The target is a peptidylprolyl isomerase from Carboxylicivirga.

Target sequence: MKKLLFILSLALLTNLTVKSQATTQEIGLIGSILKSEVKVFFAQNMDLATNEAETFWEIYEAYEAELKPMSQQRIKFLQSIAENEGKMTEEELDKTIQQGIKITKKRTSLRAKYYKQMKKKLGIKVASQFYQIDGYINAHISASLHEGLPLIIPTED

Starting minibinder: MEEYRTVVRYLFEAFIDFIKKNPNLDDEMKKRLVKRLNNLFEEFDIEYEKFLKDAEKSDDPEETYEKLFALLLDFLKDFDDVFKEYIDYLKSQ

A model of the two together, with the target as the first chain:
């Protein structure tokens, strides 16, 4: 898979979590850049016949629309970890970790839902390629978001 | 500042390459989409140069970032419209 498209955007994404005070406008911009890059990346790497392409892009756009608020939630969550380093009680830490688990579960469920829809309408080959490409993208985005995070340490109360 | 222009250039080049190599597009549609993308990026590059010159003279970094973000978002909206034209063509086939 072609990686060059993401390299600079992933560096920008790491800055969002290091920069703890990134504006809503900056988050929105980087999200919009990644949205376009991800769409082109799927376009470059999916093995789509002409009669598959219309249905694929219809399902993909629905997937992306549902994914967008979850991605925003994940960024804000990770920023809160960076901003509150050393400032959380053990109870607050537990709530924070449970929120992270909840975000991950929602995202996993969404990916499973759209794999199933792709499989039903376009068959196992297209659905498997979608899932594999999506997994590759998610792994790189997640790594970039986590790269600058400190190890969580509770406050000394 | 230049990292955002570089990201946009890579995005443009990647989509151009995809269009040129696409077996589901006839030569007429390839030429149309490539021309539209070239015009879009050419306009963006001109506006980006204007932005850079204004940024050199500015003493207001928040205003400078707001202008940069607006410029980039405008390009990305126009870029998405070209992608929609590609999808609409597929739908008409």
């Amino acid at each position: 898979m072609k990686k060059l498209l993401f390299i600079l955007s992933l560096a920008l994404l790491t800055n969002l979590t290091v920069k703890s005070q990134a504006t809503t406008q900056e988050i929105g911009l980087i999200g919009s850049i990644l949205k376009s890059e991800v769409k082109v990346f799927f376009a470059q790497n999916m093995d789509l016949a002409t009669n598959e392409a219309e249905t694929f892009w219809e399902i993909y756009e629905a997937y992306e629309a549902e994914l967008k608020p979850m991605s925003q939630q994940r960024i804000k969550f990770l920023q809160s970890i960076a901003e509150n380093e050393g400032k959380m009680t053990e109870e607050e830490l537990d709530k924070t970790i449970q929120q992270g688990i909840k975000i991950t579960k929602k995202r996993t469920s969404l990916r499973a839902k759209y794999y199933k829809q792709m499989k039903k309408k376009l068959g196992i080959k297209v659905a498997s390629q979608f899932y594999q490409i999506d997994g590759y993208i998610n792994a790189h985005i997640s790594a970039s978001l986590h790269e600058g995070l400190p190890l969580i340490i509770p406050t000394e109360d | 500042m230049e990292e955002y222009r570089t990201v946009v250039r890579y995005l443009f080049e990647a989509f151009i390459d995809f269009i040129k190599k696409n077996p589901n597009l006839d030569d007429e549609m390839k030429k149309r989409l490539v021309k539209r993308l070239n015009n879009l990026f050419e306009e963006f590059d001109i506006e980006y140069e204007k932005f850079l010159k204004d940024a050199e003279k500015s003493d207001d970094p928040e205003e400078t970032y707001e202008k940069l973000f607006a410029l980039l978002l405008d390009f990305l909206k126009d870029f998405d419209d070209v992608f929609k034209e590609y999808i609409d063509y597929l739908k008409s086939q």

All structures and outcomes here were computed, not measured in an experiment.

## Round 1: D80E/L90R

Given D80E/L90R, the model expected greatly diminished binding. On the binder's third helix, Asp80 had formed a salt bridge with target Lys39, and Leu90 had grazed target Ala53. The variant could not be placed reliably, and neither mutation could be singled out as the cause.

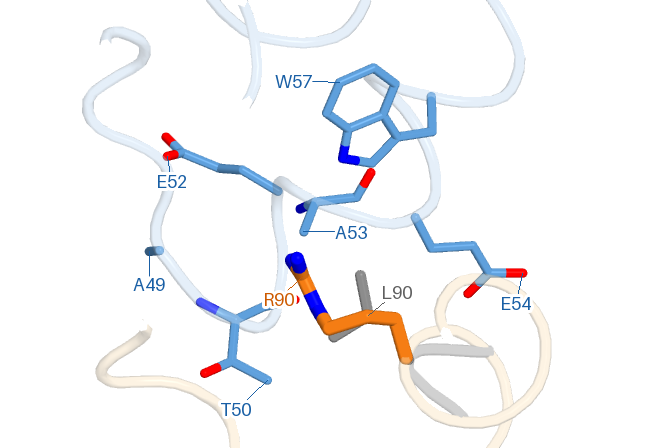
L90R overlaid on the earlier pose near target Ala53, Glu54 and Trp57, with the old side chain gray, the new one orange and target residues blue. Only one of the repeated predictions is pictured each time, with dashes for its possible hydrogen bonds; the discussion ignores those that don't recur across predictions.

## Round 2: L72R

The change was L72R, and the predicted hold on the target became much looser. Binder Leu72, on the third helix, had rested against target Leu29. No dependable pose emerged with arginine, whose charge was probably a poor match for that greasy neighbor.

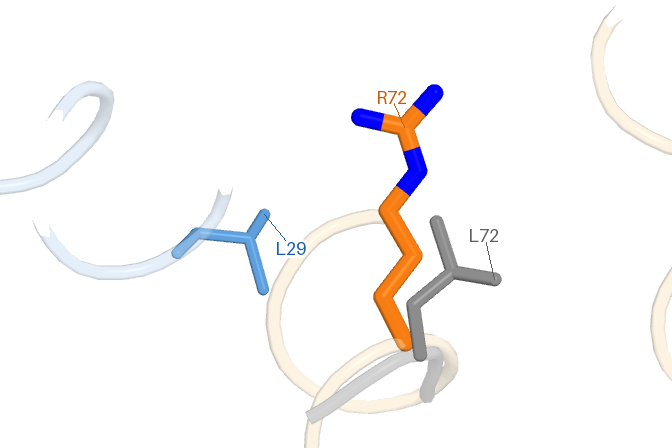
L72R beside target Leu29.

## Round 3: L76N

Altering the binder by L76N greatly loosened its modelled grip. Leu76, a turn further along, had lain against target Ser32 and Ile33. Asparagine hydrogen-bonded to target Ser36 and the Ser32 backbone but lost Ile33, and some first-helix contacts disappeared too. The new bonds apparently could not replace the hydrophobic packing.

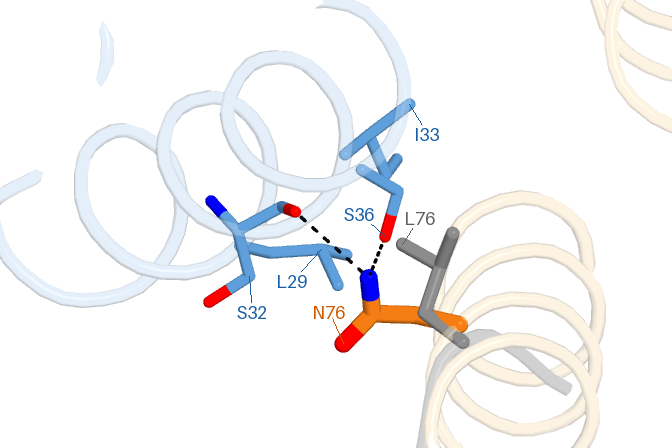
L76N with target Ser32, Ile33 and Ser36.

## Round 4: F83A

F83A likely made a far looser binder than the working design. The third helix's Phe83 had spanned target Lys39, Ala43 and Trp57. Alanine left no trustworthy pose, suggesting that this pocket needed filling.

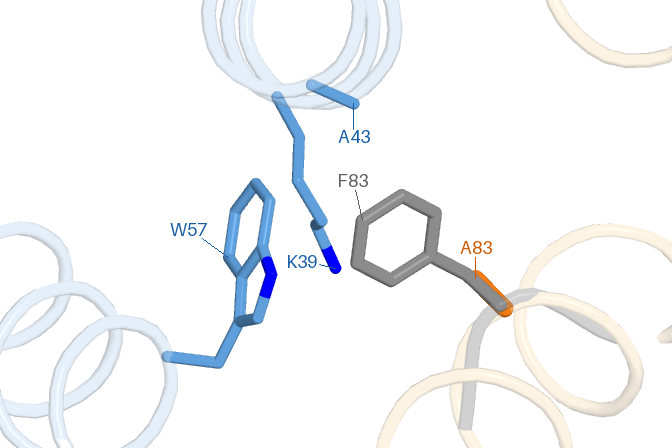
F83A overlaid on the earlier pose, with target Lys39, Ala43 and Trp57.

## Round 5: Y4L/V7I

The Y4L/V7I form performed far worse than the working design in the prediction. On the binder's first helix, Tyr4 had reached target Leu12, Leu29 and Ile33, whereas leucine only brushed Ile33. Position 7 traded target Leu8 for Leu12 and Leu13. Losing the broad ring was a plausible cause, though the mutations came together.

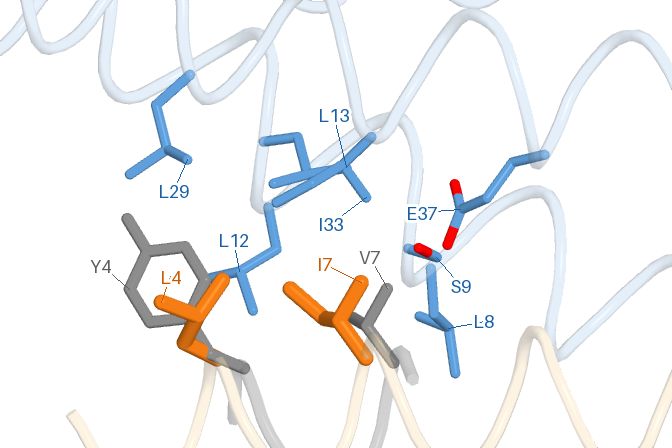
Y4L/V7I among target Leu8, Leu12, Leu13, Leu29 and Ile33.

## Round 6: Y4W/F18K

With Y4W/F18K, the model expected much weaker binding. Binder Tyr4 grew bulkier, while Phe18, which had lain against target Ala43 and Gln44, became charged and flexible. No convincing pose was found, and either mutation could have been responsible.

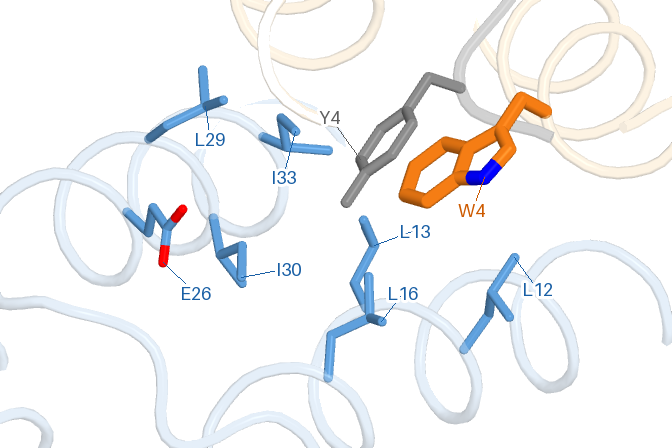
Y4W near target Leu12, Leu29 and Ile33.

## Round 7: F83Y

The mutation was F83Y, and the computed hold slackened sharply. Tyrosine kept target Lys39 and Trp57 but lost Ala43, and binder Leu11 lost target Val40. Since both alanine and tyrosine fared badly, the pocket seemed to favor a large, wholly nonpolar side chain.

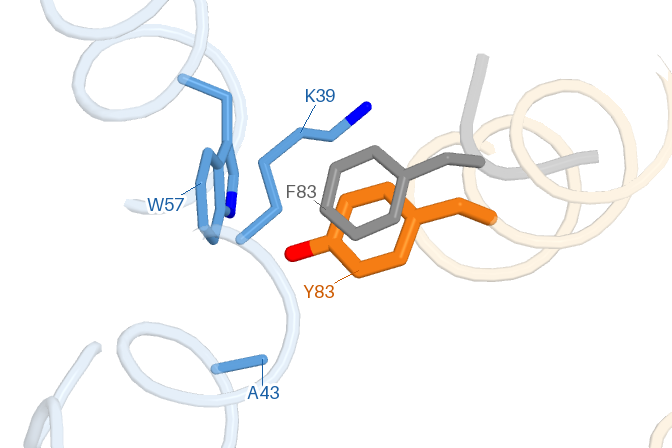
F83Y with target Lys39, Ala43 and Trp57.

## Round 8: F15W

Changing the binder by F15W loosened its predicted grip. Both rings met target Val40 from the first helix, but with tryptophan, binder Phe83 lost target Ala43. The extra bulk may have disturbed nearby packing.

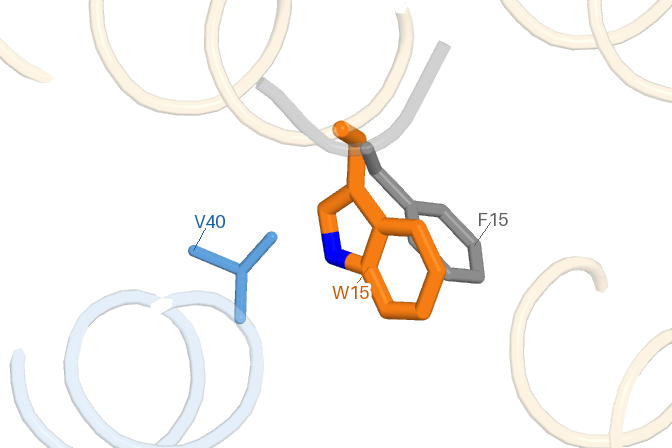
F15W beside target Val40.

## Round 9: L11I

L11I likely made a tighter binder, and it entered the working design. Leu11, in the middle of the first helix, had touched target Leu5, Ser36, Glu37 and Val40, and isoleucine kept only Glu37. Elsewhere, binder Asp17 gained a hydrogen bond to target Gln44, Tyr10 reached target Glu37, and Asp80 lost its salt bridge. The branched side chain may have reseated the helix, but the contacts did not clearly explain the gain.

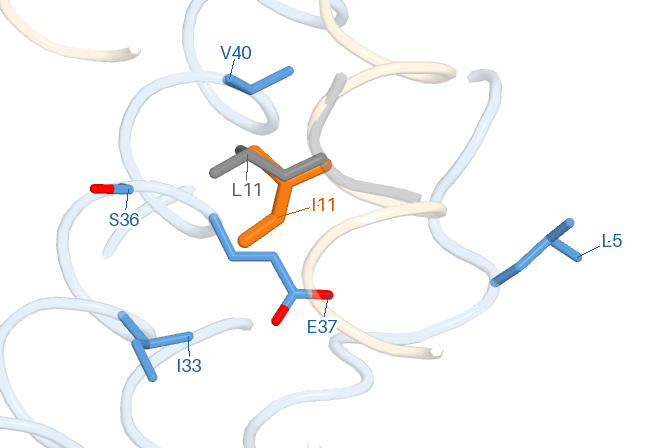
L11I with target Leu5, Ser36, Glu37 and Val40.

## Round 10: V7L/K21R

In the model, the V7L/K21R form performed worse than the working design. Binder position 7 kept target Ser9 but swapped Leu8 for Ile33, which binder Tyr4 lost. Position 21 stayed positive and near a target lysine, now Lys2 instead of Lys3, so the likely repulsion remained. The two effects could not be separated.

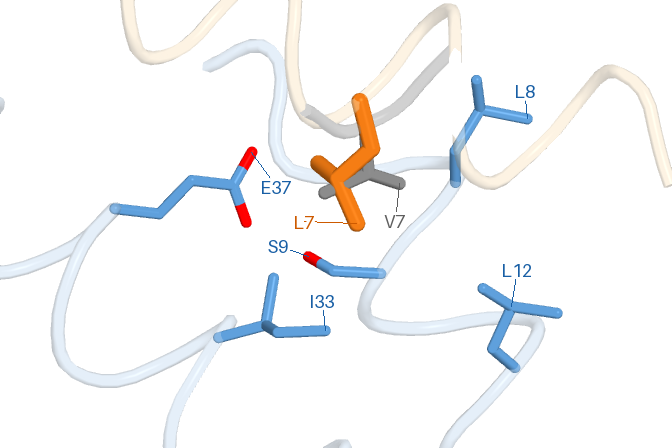
V7L near target Leu8, Ser9 and Ile33.

## Round 11: Y10H/I87R

Given Y10H/I87R, the model expected improved binding, and both mutations were carried forward. On the third helix, Arg87 kept isoleucine's contact with target Trp57 and added salt bridges to target Glu54 and Glu61. Arginine suits such a site, with a stem to lie along the ring and a charged tip for the acids.

On the first helix, His10 only skimmed target Leu5, where tyrosine had touched Leu8 and Glu37. Binder Asp80 regained its salt bridge, while Asp17 lost its bond to target Gln44. Arg87 offered the more obvious explanation, but it was not tested alone.

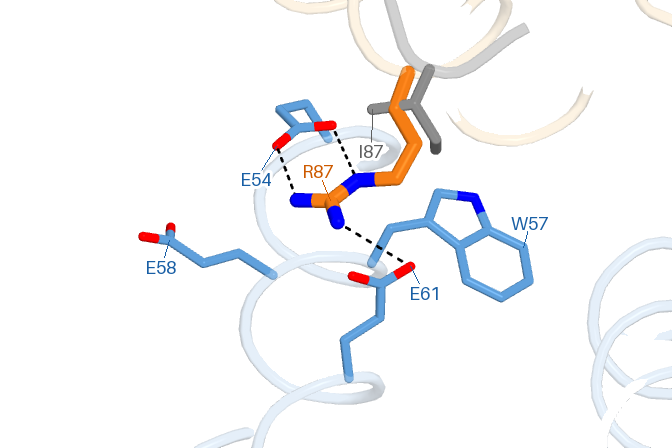
I87R with target Glu54, Trp57 and Glu61.

## Round 12: Y48F/K57A

The change was Y48F/K57A, and the predicted hold was neither tighter nor looser. Both positions lay on the binder's second helix, with no lasting target contact before or after. The pair was not kept.

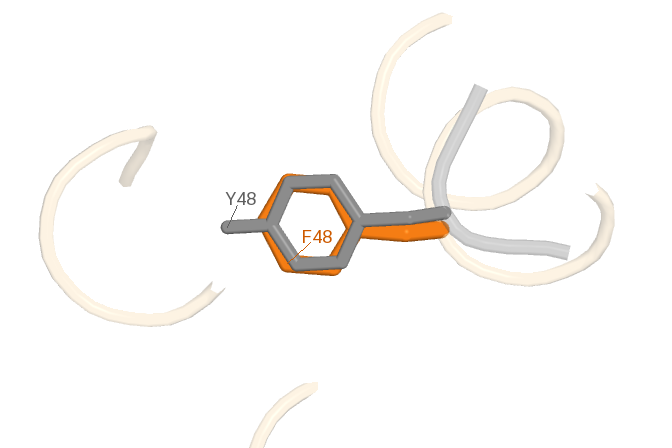
Y48F, with no target residue close enough to draw.

## Round 13: F18L

Altering the binder by F18L greatly weakened its computed grip. Leucine still met target Ala43 and Gln44, but Asn24, in the following binder loop, lost its hydrogen bonds and packing with target Thr50. The larger ring may have helped hold that loop in place.

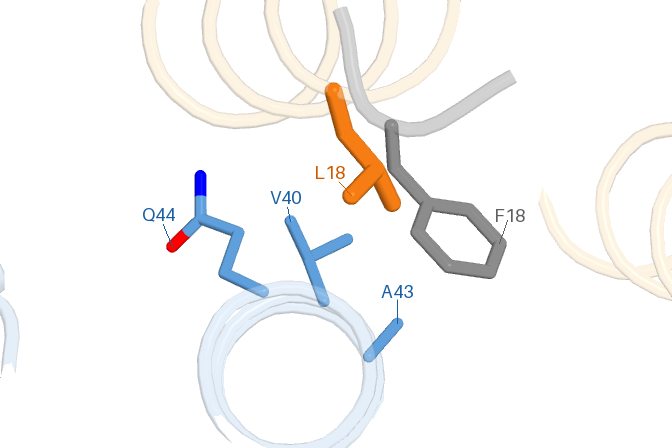
F18L with target Val40, Ala43 and Gln44.

## Round 14: F15I

F15I likely left the binder far looser than the working design. Isoleucine touched target Val40 just as phenylalanine had, so the contacts did not explain the drop. With tryptophan also worse, phenylalanine's particular size and shape seemed to matter.

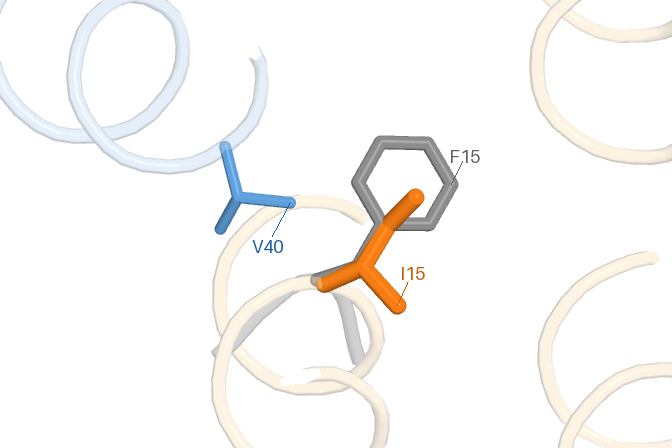
F15I beside target Val40.

## Round 15: I11E

The I11E form was predicted to perform far worse than the working design. Binder Ile11 had sat against target Ser36 and Glu37, and glutamate yielded no credible pose. Tucking one acid against another was probably costly.

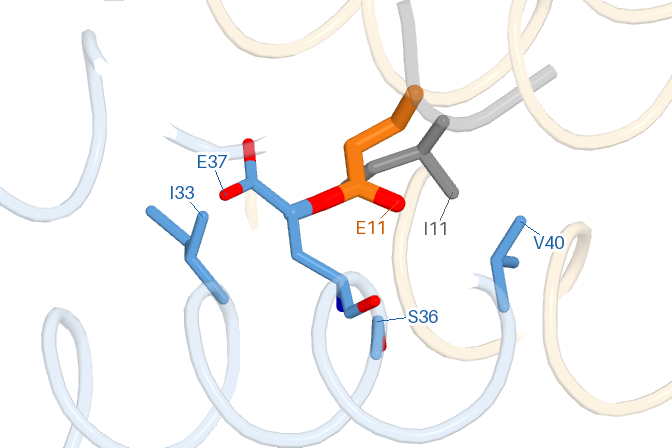
I11E near target Ser36 and Glu37.

## Round 16: V7I

Given V7I alone, the model expected better binding, and the mutation joined the working design. Isoleucine kept valine's branched shape and its contact with target Leu8. Binder Asp17 and Tyr86 gained hydrogen bonds to target Gln44 and Trp57, respectively, and Phe79 reached target Lys39. Some packing by binder Ile11 and Phe18 went, as did the Asp80 salt bridge.

The added carbon may have subtly improved the fit. The result also cast suspicion on Y4L in round 5, although the surrounding sequence had since changed.

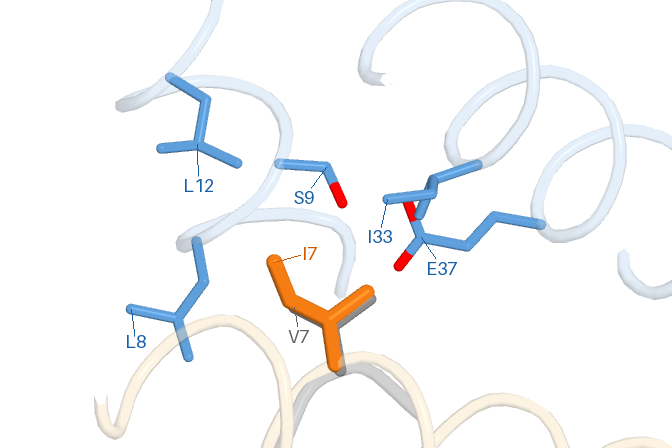
V7I near target Leu8, Leu12 and Ile33.

## Round 17: L72W

The mutation was L72W, and the modelled hold became much looser. Binder Leu72 had nestled against target Leu29 and Ile33, but tryptophan found no stable contact. The pose shifted, and binder Tyr4 and Thr6 lost their hydrophobic partners. Like arginine, tryptophan may simply have been too large here.

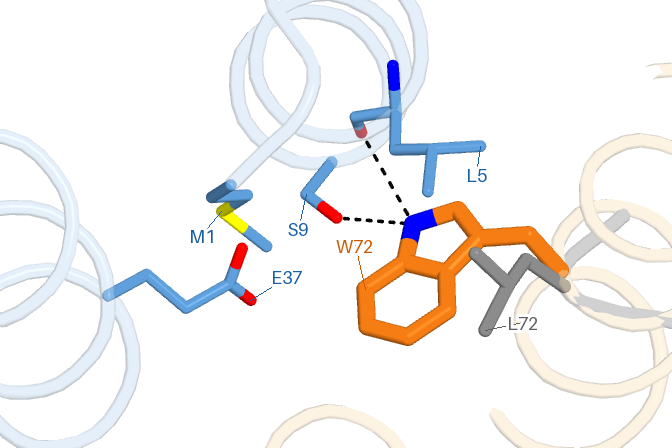
L72W with the old binder overlaid on the new pose, near target Met1, Leu5, Ser9 and Glu37.

## What the predictions favor

The best design came from round 16 and carried V7I, Y10H, L11I and I87R. It was predicted to bind far better than the start, with a confidently modelled interface.

Final sequence: MEEYRTIVRHIFEAFIDFIKKNPNLDDEMKKRLVKRLNNLFEEFDIEYEKFLKDAEKSDDPEETYEKLFALLLDFLKDFDDVFKEYRDYLKSQ

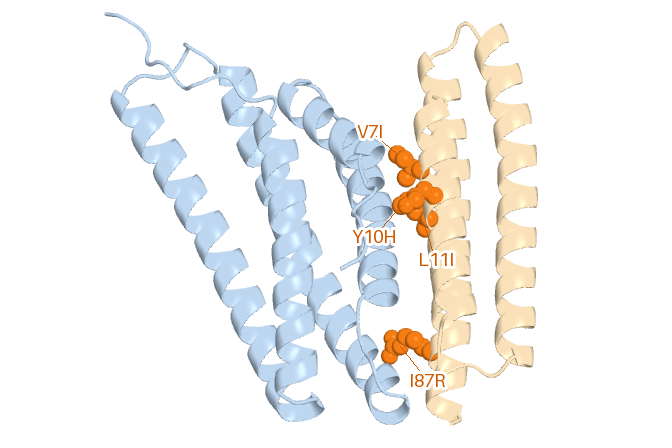
The final complex, with the target pale blue, the binder pale orange and the side chains that differ from the start as orange spheres.

The predictions favored a largely hydrophobic face built from the binder's first and third helices. Leucines at 72 and 76 suited the patch around target Leu29 and Ile33, with Tyr4 reaching Leu12 and Ile33. Phenylalanine was preferred at 15 against target Val40, at 18 against Ala43, and at 83 between Lys39 and Trp57. Isoleucine did best at 7, by target Leu8, and at 11, by Glu37.

Polar residues fitted around this core: binder Asp17 by target Lys2 and Gln44, Asn24 by Thr50, and Tyr86 by Trp57. Arg87, introduced together with His10, matched target Glu54 and Glu61.

The predictions argued against polar or charged replacements at binder positions 11, 72, 76 and 83, against tryptophan at 15 or 72, and against shrinking the phenylalanines at 15, 18 and 83.